Client: The target is a bacterial antibiotic biosynthesis monooxygenase.

Target sequence: MTVITAVLEAHPGREAELETELRKLVAQVAQEPGALEYTLHRAPDHASRFYFYERYRDQAAVDAHWATPYFKHFLDCVPELCATPPVVKFYESLSAIHEHRRA

Starting minibinder: GKNIVVLDIPKEFAESLLRIYSNGKSKRKDKFLLQMILAMYKIRIEEKLRELLGDDAEYEVEFELVELSPKDEKGNYRLKLRPVRIIRRR

The two are predicted to dock like this:
Amino acid sequence: MTVITAVLEAHPGREAELETELRKLVAQVAQEPGALEYTLHRAPDHASRFYFYERYRDQAAVDAHWATPYFKHFLDCVPELCATPPVVKFYESLSAIHEHRRA
Amino acid sequence: GKNIVVLDIPKEFAESLLRIYSNGKSKRKDKFLLQMILAMYKIRIEEKLRELLGDDAEYEVEFELVELSPKDEKGNYRLKLRPVRIIRRR
Repeated sequence: MTVITAVLEAHPGREAELETELRKLVAQVAQEPGALEYTLHRAPDHASRFYFYERYRDQAAVDAHWATPYFKHFLDCVPELCATPPVVKFYESLSAIHEHRRA
Repeated sequence: GKNIVVLDIPKEFAESLLRIYSNGKSKRKDKFLLQMILAMYKIRIEEKLRELLGDDAEYEVEFELVELSPKDEKGNYRLKLRPVRIIRRR
């Protein structure tokens, strides 16, 4: 299981346009069987800052996500919409509350 | 060059980078896209750096694109990267 986080910073004045593209991306990722979570957030104190928490079954699922035509489209938009390159980090899950809620 | 990192990437990513490699002029957009691809492949890049350098360390690395060429008939491309600055973080 692979966890990815991404922080995106919109160009000033392009925040709504970036959000529109990010919401479209979320809707498309919903069809990927290997994408277990793909949650879009906005910083409440920074209108330009967006945050993804992503969880995939394995690396093959991540590679499948990256190979989609809609992800390619999103990457082509990023330099115009984002002020800086997205910050991407990788994690392994160690523990979660659902593990403790099963008697 | 020394210490060249080689990756296999989908042709869809390669199409975004071909302008950088084949033309001496690169735009901010092209460099931005290279940085994004490096971030996406960070884990694989670090594994290859550890193999090349012969240690088990974490690295912070700046790269330049050296080569982008077709790898196979399925449309994958070979991306060659030269580290221009390496900092061990362990």

Consultant: The structures and binding effects, however plausible, are computed rather than measured.

Client: In the binder's second helix, F32 lies against target V78, P79 and C82 through P86, M40 against target W66 and F71, and Y41 against that same W66. Is F32→M/M40→V/Y41→L predicted to impair binding?

Consultant: Yes, predicted binding is impaired, so the starting design remains the current lead. The variant has no reliable placement on the target. Removing two rings and shortening a methionine may sacrifice too much hydrophobic packing, but no single substitution can be blamed.

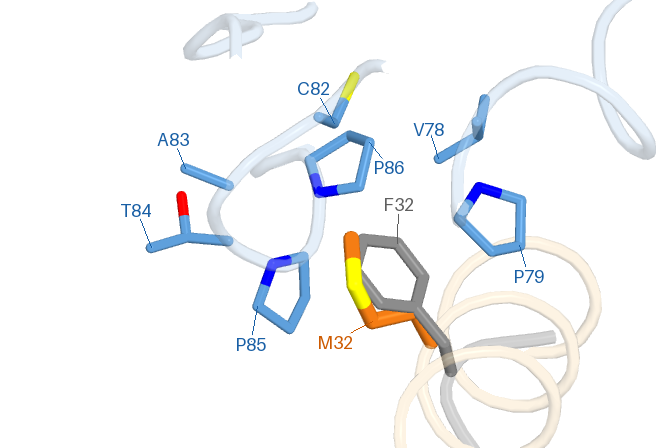
Binder F32→M beside target V78, P79 and C82 through P86, with the old side chain gray, the new one orange and target residues blue. Dashes in these pictures mark polar contacts in a single prediction; some don't hold up in repeat predictions, and the text doesn't count them.

Client: Binder M36, in the same helix, touches target L75, V78 and P86. Does M36→F bring about stronger predicted binding than the current lead's?

Consultant: Yes, stronger binding is predicted, and this becomes the current lead. Binder F36 keeps those partners and adds target F74 and V88. The broad, rigid ring probably fills this hydrophobic patch more completely than methionine does.

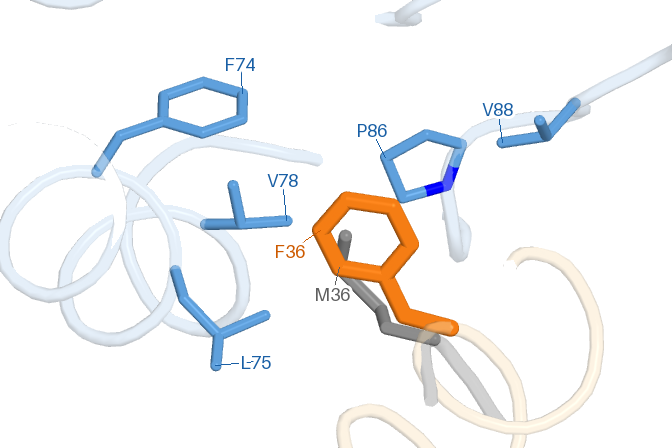
Binder M36→F among target F74, L75, V78, P86 and V88.

Client: Binder E12, in the first helix, rests on target K72. Binder K29, in the second, touches target P79 and forms a salt bridge with E80. Does E12→I/K29→R reduce modelled binding?

Consultant: No, modelled binding holds, and the current lead stays. Binder I12 touches target A67, T68 and K72, while R29 keeps the lysine's contacts and hydrogen-bonds to the backbone of target D76. The added contacts bring no evident benefit.

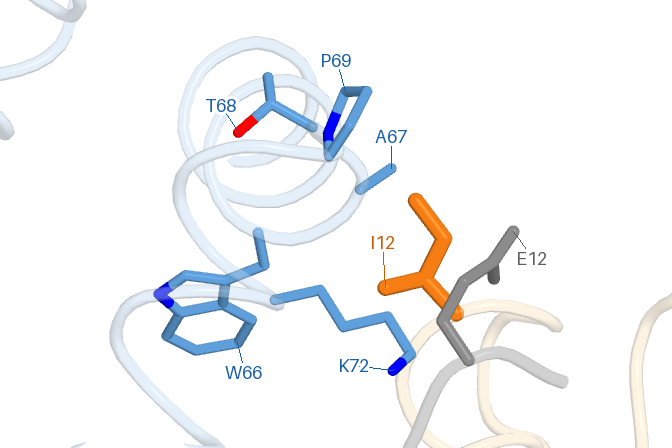
Binder E12→I near target W66, A67, T68, P69 and K72.

Client: Along the binder's second helix, L33 meets target L75, I43 meets target F90, and R44 pairs with target D63. Judge the L33→M/I43→L/R44→N variant: does predicted binding drop?

Consultant: Yes, it is predicted to drop sharply, and no dependable bound arrangement emerges. Short, neutral asparagine cannot reproduce the salt bridge, and the reshaped hydrophobic side chains may fit less well, though their effects cannot be separated.

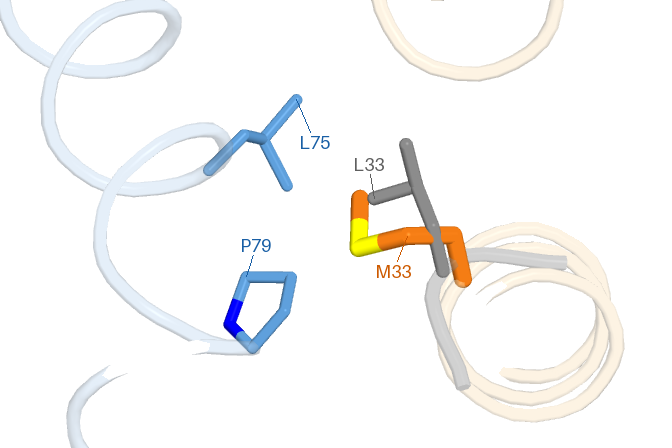
Binder L33→M beside target L75 and P79.

Client: In that helix, binder R28 hydrogen-bonds to the backbone of target A83, Q35 touches target P85, and M40 touches target W66 and F71. Tell me whether R28→K/Q35→N/M40→F loses or gains predicted affinity relative to the current lead.

Consultant: It loses a great deal of predicted affinity, and its position is too uncertain to assign contacts. A rigid ring at binder position 40 might crowd the target's aromatic residues, while the other two substitutions shorten the binder's reach.

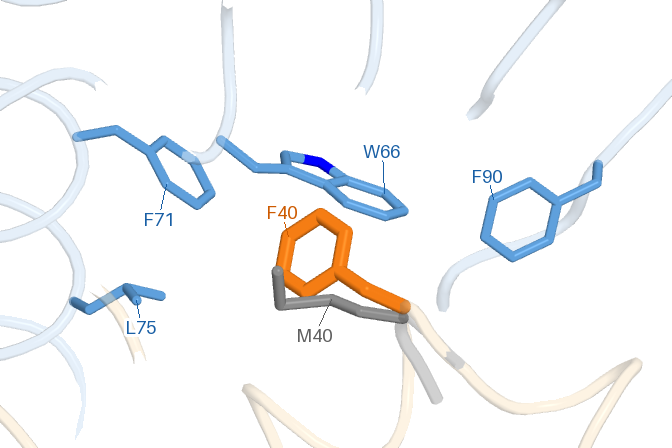
Binder M40→F near target W66, F71, L75 and F90.

Client: Binder F32 covers target V78, P79, C82 and T84 through P86, while binder F36 sits among target F74, L75, V78, P86 and V88. F32→H/F36→I: keep or toss, binding-wise?

Consultant: Toss; predicted binding worsens greatly, with no trustworthy model of the complex. Histidine brings polarity to a largely nonpolar surface, and isoleucine gives up the ring that helps at position 36. Either could be costly.

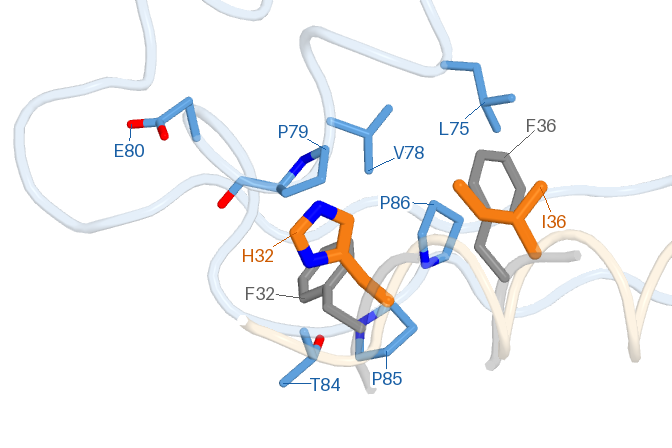
Binder F32→H/F36→I, overlaid on the earlier design's pose, near target L75, V78, P79, P85 and P86.

Client: Binder A39, also in the second helix, sits against target V88. Is A39→I expected to impair binding?

Consultant: Yes, the predicted impairment is severe, and the variant finds no convincing seat on the target. The helix probably approaches so closely here that alanine fits but a bulky, branched side chain does not.

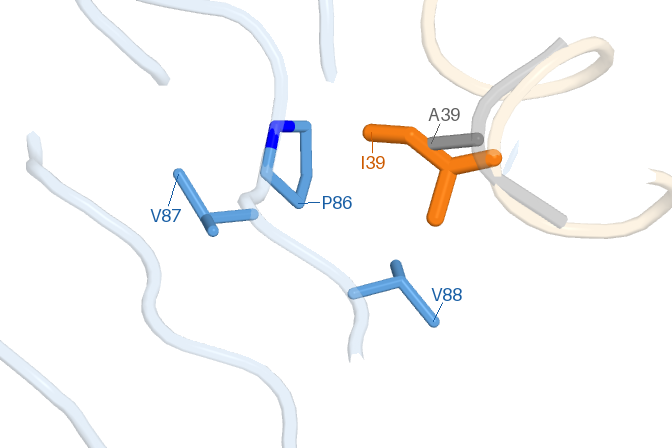
Binder A39→I, overlaid on the earlier design's pose, beside target P86, V87 and V88.

Client: Binder K29 touches target P79 and pairs with E80, while binder R44 pairs with target D63. Does K29→M/R44→K bring about stronger computed binding than the current lead's?

Consultant: No, computed binding weakens. Binder M29 still touches target P79 but has no charge to offer E80, and binder K44, though positive, makes no lasting contact. Losing these salt bridges together is a plausible cause.

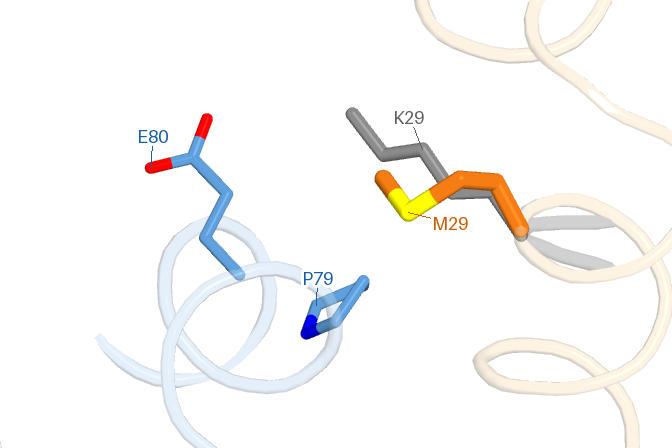
Binder K29→M beside target P79 and E80.

Client: Back at binder A39, which contacts target V88, does A39→P reduce predicted binding?

Consultant: Yes, it reduces predicted binding drastically, leaving the bound geometry uncertain. Proline lacks the backbone hydrogen that a helix needs for hydrogen bonding, so it likely distorts the binder's main contact helix.

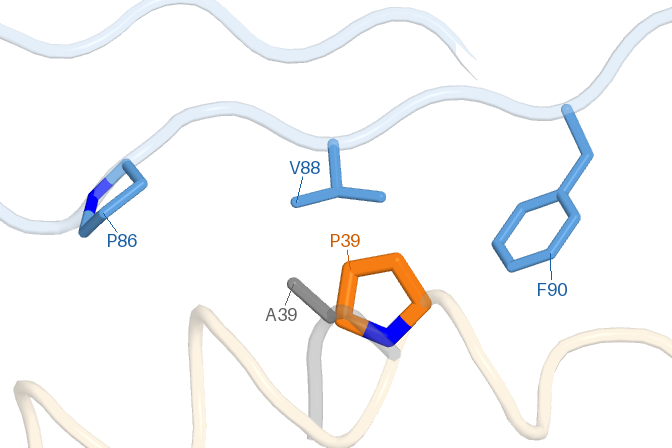
Binder A39→P near target P86, V88 and F90.

Client: Binder F32 spans target V78, P79, C82 and T84 through P86, and binder Q35 leans on target P85. Judge F32→L/Q35→E: does modelled binding drop?

Consultant: No, modelled binding climbs, and both substitutions join F36 in the current lead. Binder L32 touches just V78, T84 and P85 on the target, and E35 stays on that proline. Binder I20 and L33 gain contact with target P79, while R44 loses its bridge to target D63. The smaller leucine may let the helices settle differently, although the glutamate could also contribute.

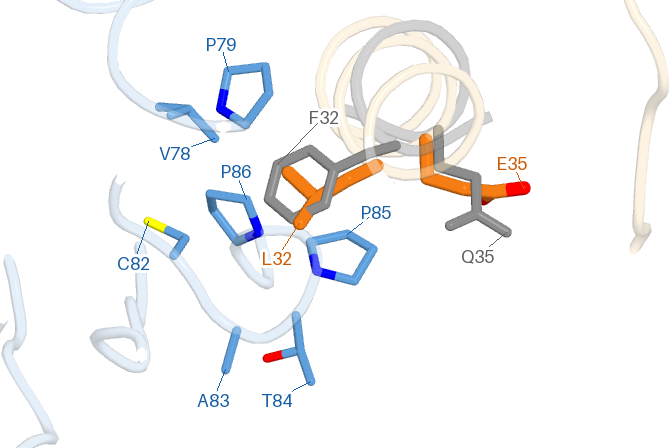
Binder F32→L/Q35→E beside target V78, P79 and C82 through P86.

Client: Binder K29 now rests on target P79 and E80, salt-bridging the latter, and binder E35 touches target P85. Does K29→Y/E35→D lose or gain predicted affinity?

Consultant: It loses predicted affinity. Binder Y29 keeps only target P79, and D35 still touches target P85. Binder I20 leaves target P79, though R44 regains target D63. As with methionine at position 29, the missing positive charge may matter, but the shorter aspartate could share the blame.

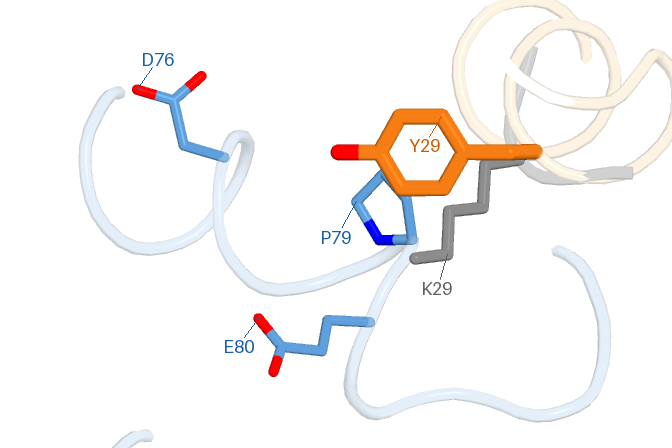
Binder K29→Y near target D76, P79 and E80.

Client: Binder I20, in the first helix, touches target P79. In the second, binder E35 and I37 touch target P85 and L75, respectively. I20→L/E35→Y/I37→T: keep or toss?

Consultant: Toss; binding is predicted to be much worse. Binder L20 only grazes target P79, Y35 stays on target P85, and T37 has no stable partner. Binder E12, F13 and L33 also lose target K72, F71 and P79, respectively. The smaller, polar threonine may loosen the packing of both helices, but its effect is not isolated.

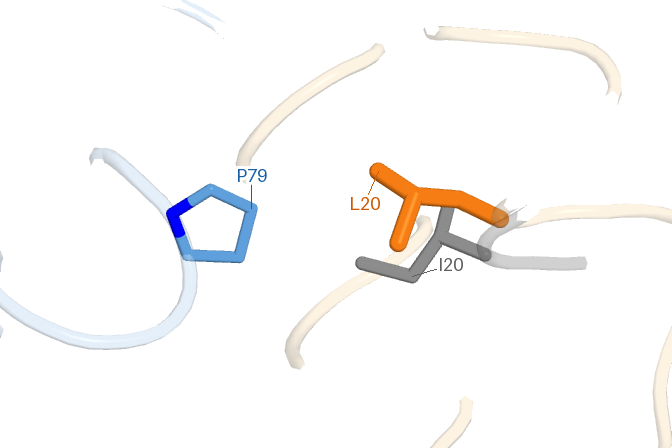
Binder I20→L beside target P79.

Client: Binder F13, in the first helix, contacts target W66, F71 and L75. In the second, binder D30 has no consistent target contact and E35 touches target P85. Is F13→V/D30→T/E35→R predicted to impair binding?

Consultant: No, it greatly improves predicted binding, and all three substitutions enter the current lead. Binder V13 keeps only target L75, T30 stays unengaged, and R35 rests on target P85. Binder P10 and S16 gain target A67 and L75, respectively, and R44 again bridges to target D63, while binder I37 leaves target L75. A smaller residue at 13 may let the first helix sit closer. Removing two negative charges and adding a positive one may also suit this rather acidic site.

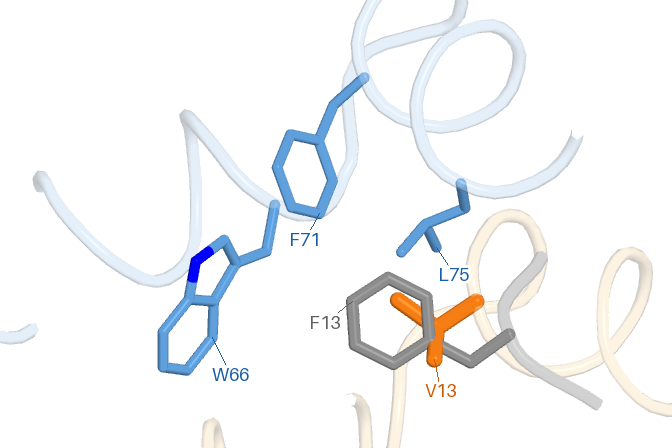
Binder F13→V beside target W66, F71 and L75.

Client: Binder I20 lies on target P79, while binder R88, in the third strand, has no regular target partner. Does I20→L/R88→K bring about stronger predicted binding?

Consultant: No; predicted binding about matches the current lead, which stays. Binder L20 keeps target P79 and K88 remains unengaged. Binder R28 gains a hydrogen bond to that proline's backbone as binder L33 loses touch with it. Leucine seems tolerated here, hinting that the earlier I20→L variant suffers from its other substitutions, though the background differs.

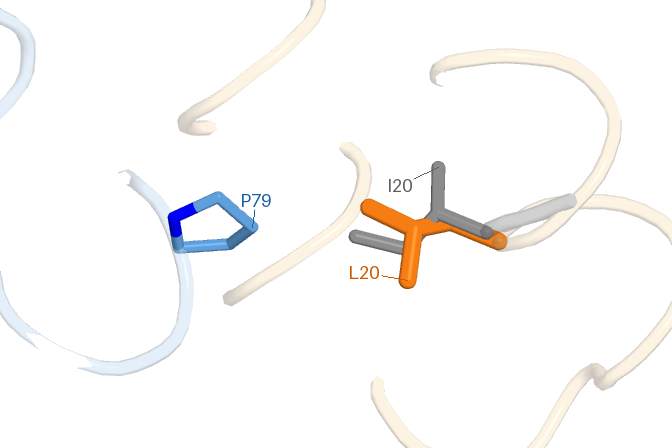
Binder I20→L next to target P79.

Client: Binder S22 in the first helix, K42 in the second and A57 in a loop all lack persistent target contacts. Does S22→E/K42→S/A57→G reduce computed binding?

Consultant: No, computed binding holds, and the current lead is unchanged. Binder S42 just brushes target F90, and the other two remain uninvolved, probably explaining the indifference.

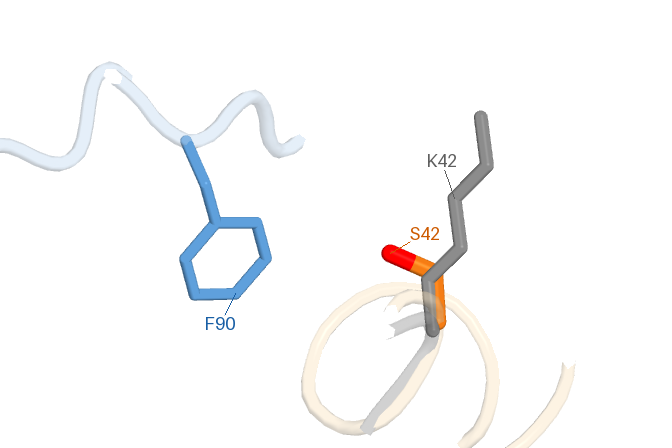
Binder K42→S near target F90.

Client: Like K42, E46 in the binder's second helix has no steady hold on the target. Judge K42→S/E46→Q: does predicted binding drop?

Consultant: No, it is predicted to hold steady, and neither substitution is carried forward. Binder S42 again skims target F90, and Q46 finds no partner, so these charges appear dispensable.

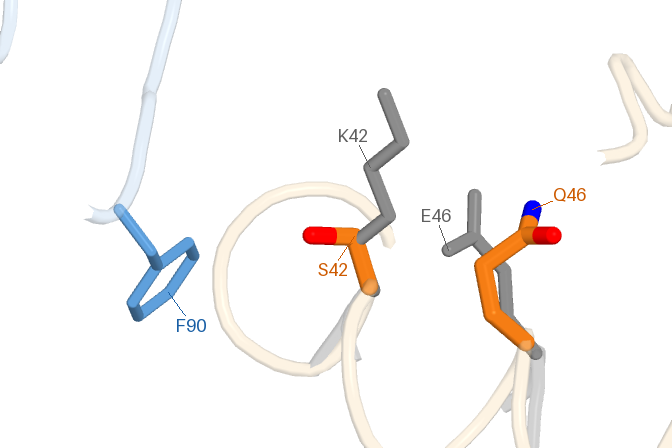
Binder K42→S/E46→Q near target F90.

Client: Which design comes out best overall?

Consultant: The one carrying F13→V/D30→T/F32→L/Q35→R/M36→F. It is predicted to bind far better than the start, with a confidently modelled interface.

Final sequence: GKNIVVLDIPKEVAESLLRIYSNGKSKRKTKLLLRFILAMYKIRIEEKLRELLGDDAEYEVEFELVELSPKDEKGNYRLKLRPVRIIRRR

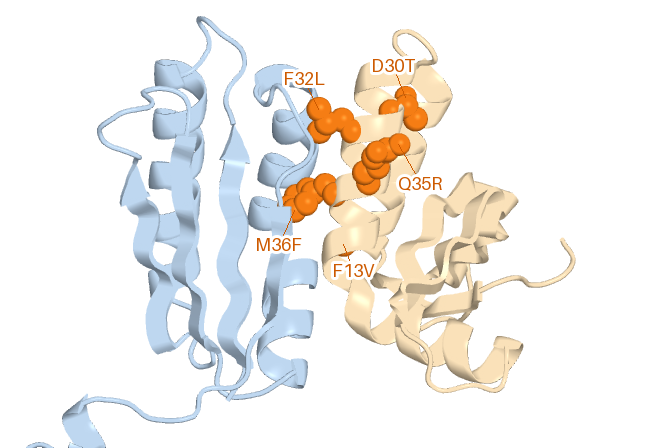
The whole final complex, with the target pale blue, the binder pale orange and side chains that differ from the start as orange spheres.

Client: What does this target want from a binder?

Consultant: The predictions favor a helix with a closely fitted hydrophobic face. The clearest preferences are phenylalanine at binder position 36, against target F74, L75, V78, P86 and V88, and a small alanine at 39, against target V88. Around them, binder L32 meets target V78, T84 and P85, M40 and Y41 cover target W66, and I43 meets target F90. Aliphatic side chains at binder 13, 20 and 33 cover target L75 and P79.

At the edges, they favor positive binder residues facing target acids: K29 with E80, R44 with D63 and the untested R19 with D76. Binder R35 rests on target P85, though its support, like that for V13 and L32, comes only from combined substitutions.

They argue against isoleucine or proline at binder position 39. More tentatively, they disfavor polar residues at 32 or 37, valine or phenylalanine at 40, giving up the positive charge at 29, and replacing the arginine at 44.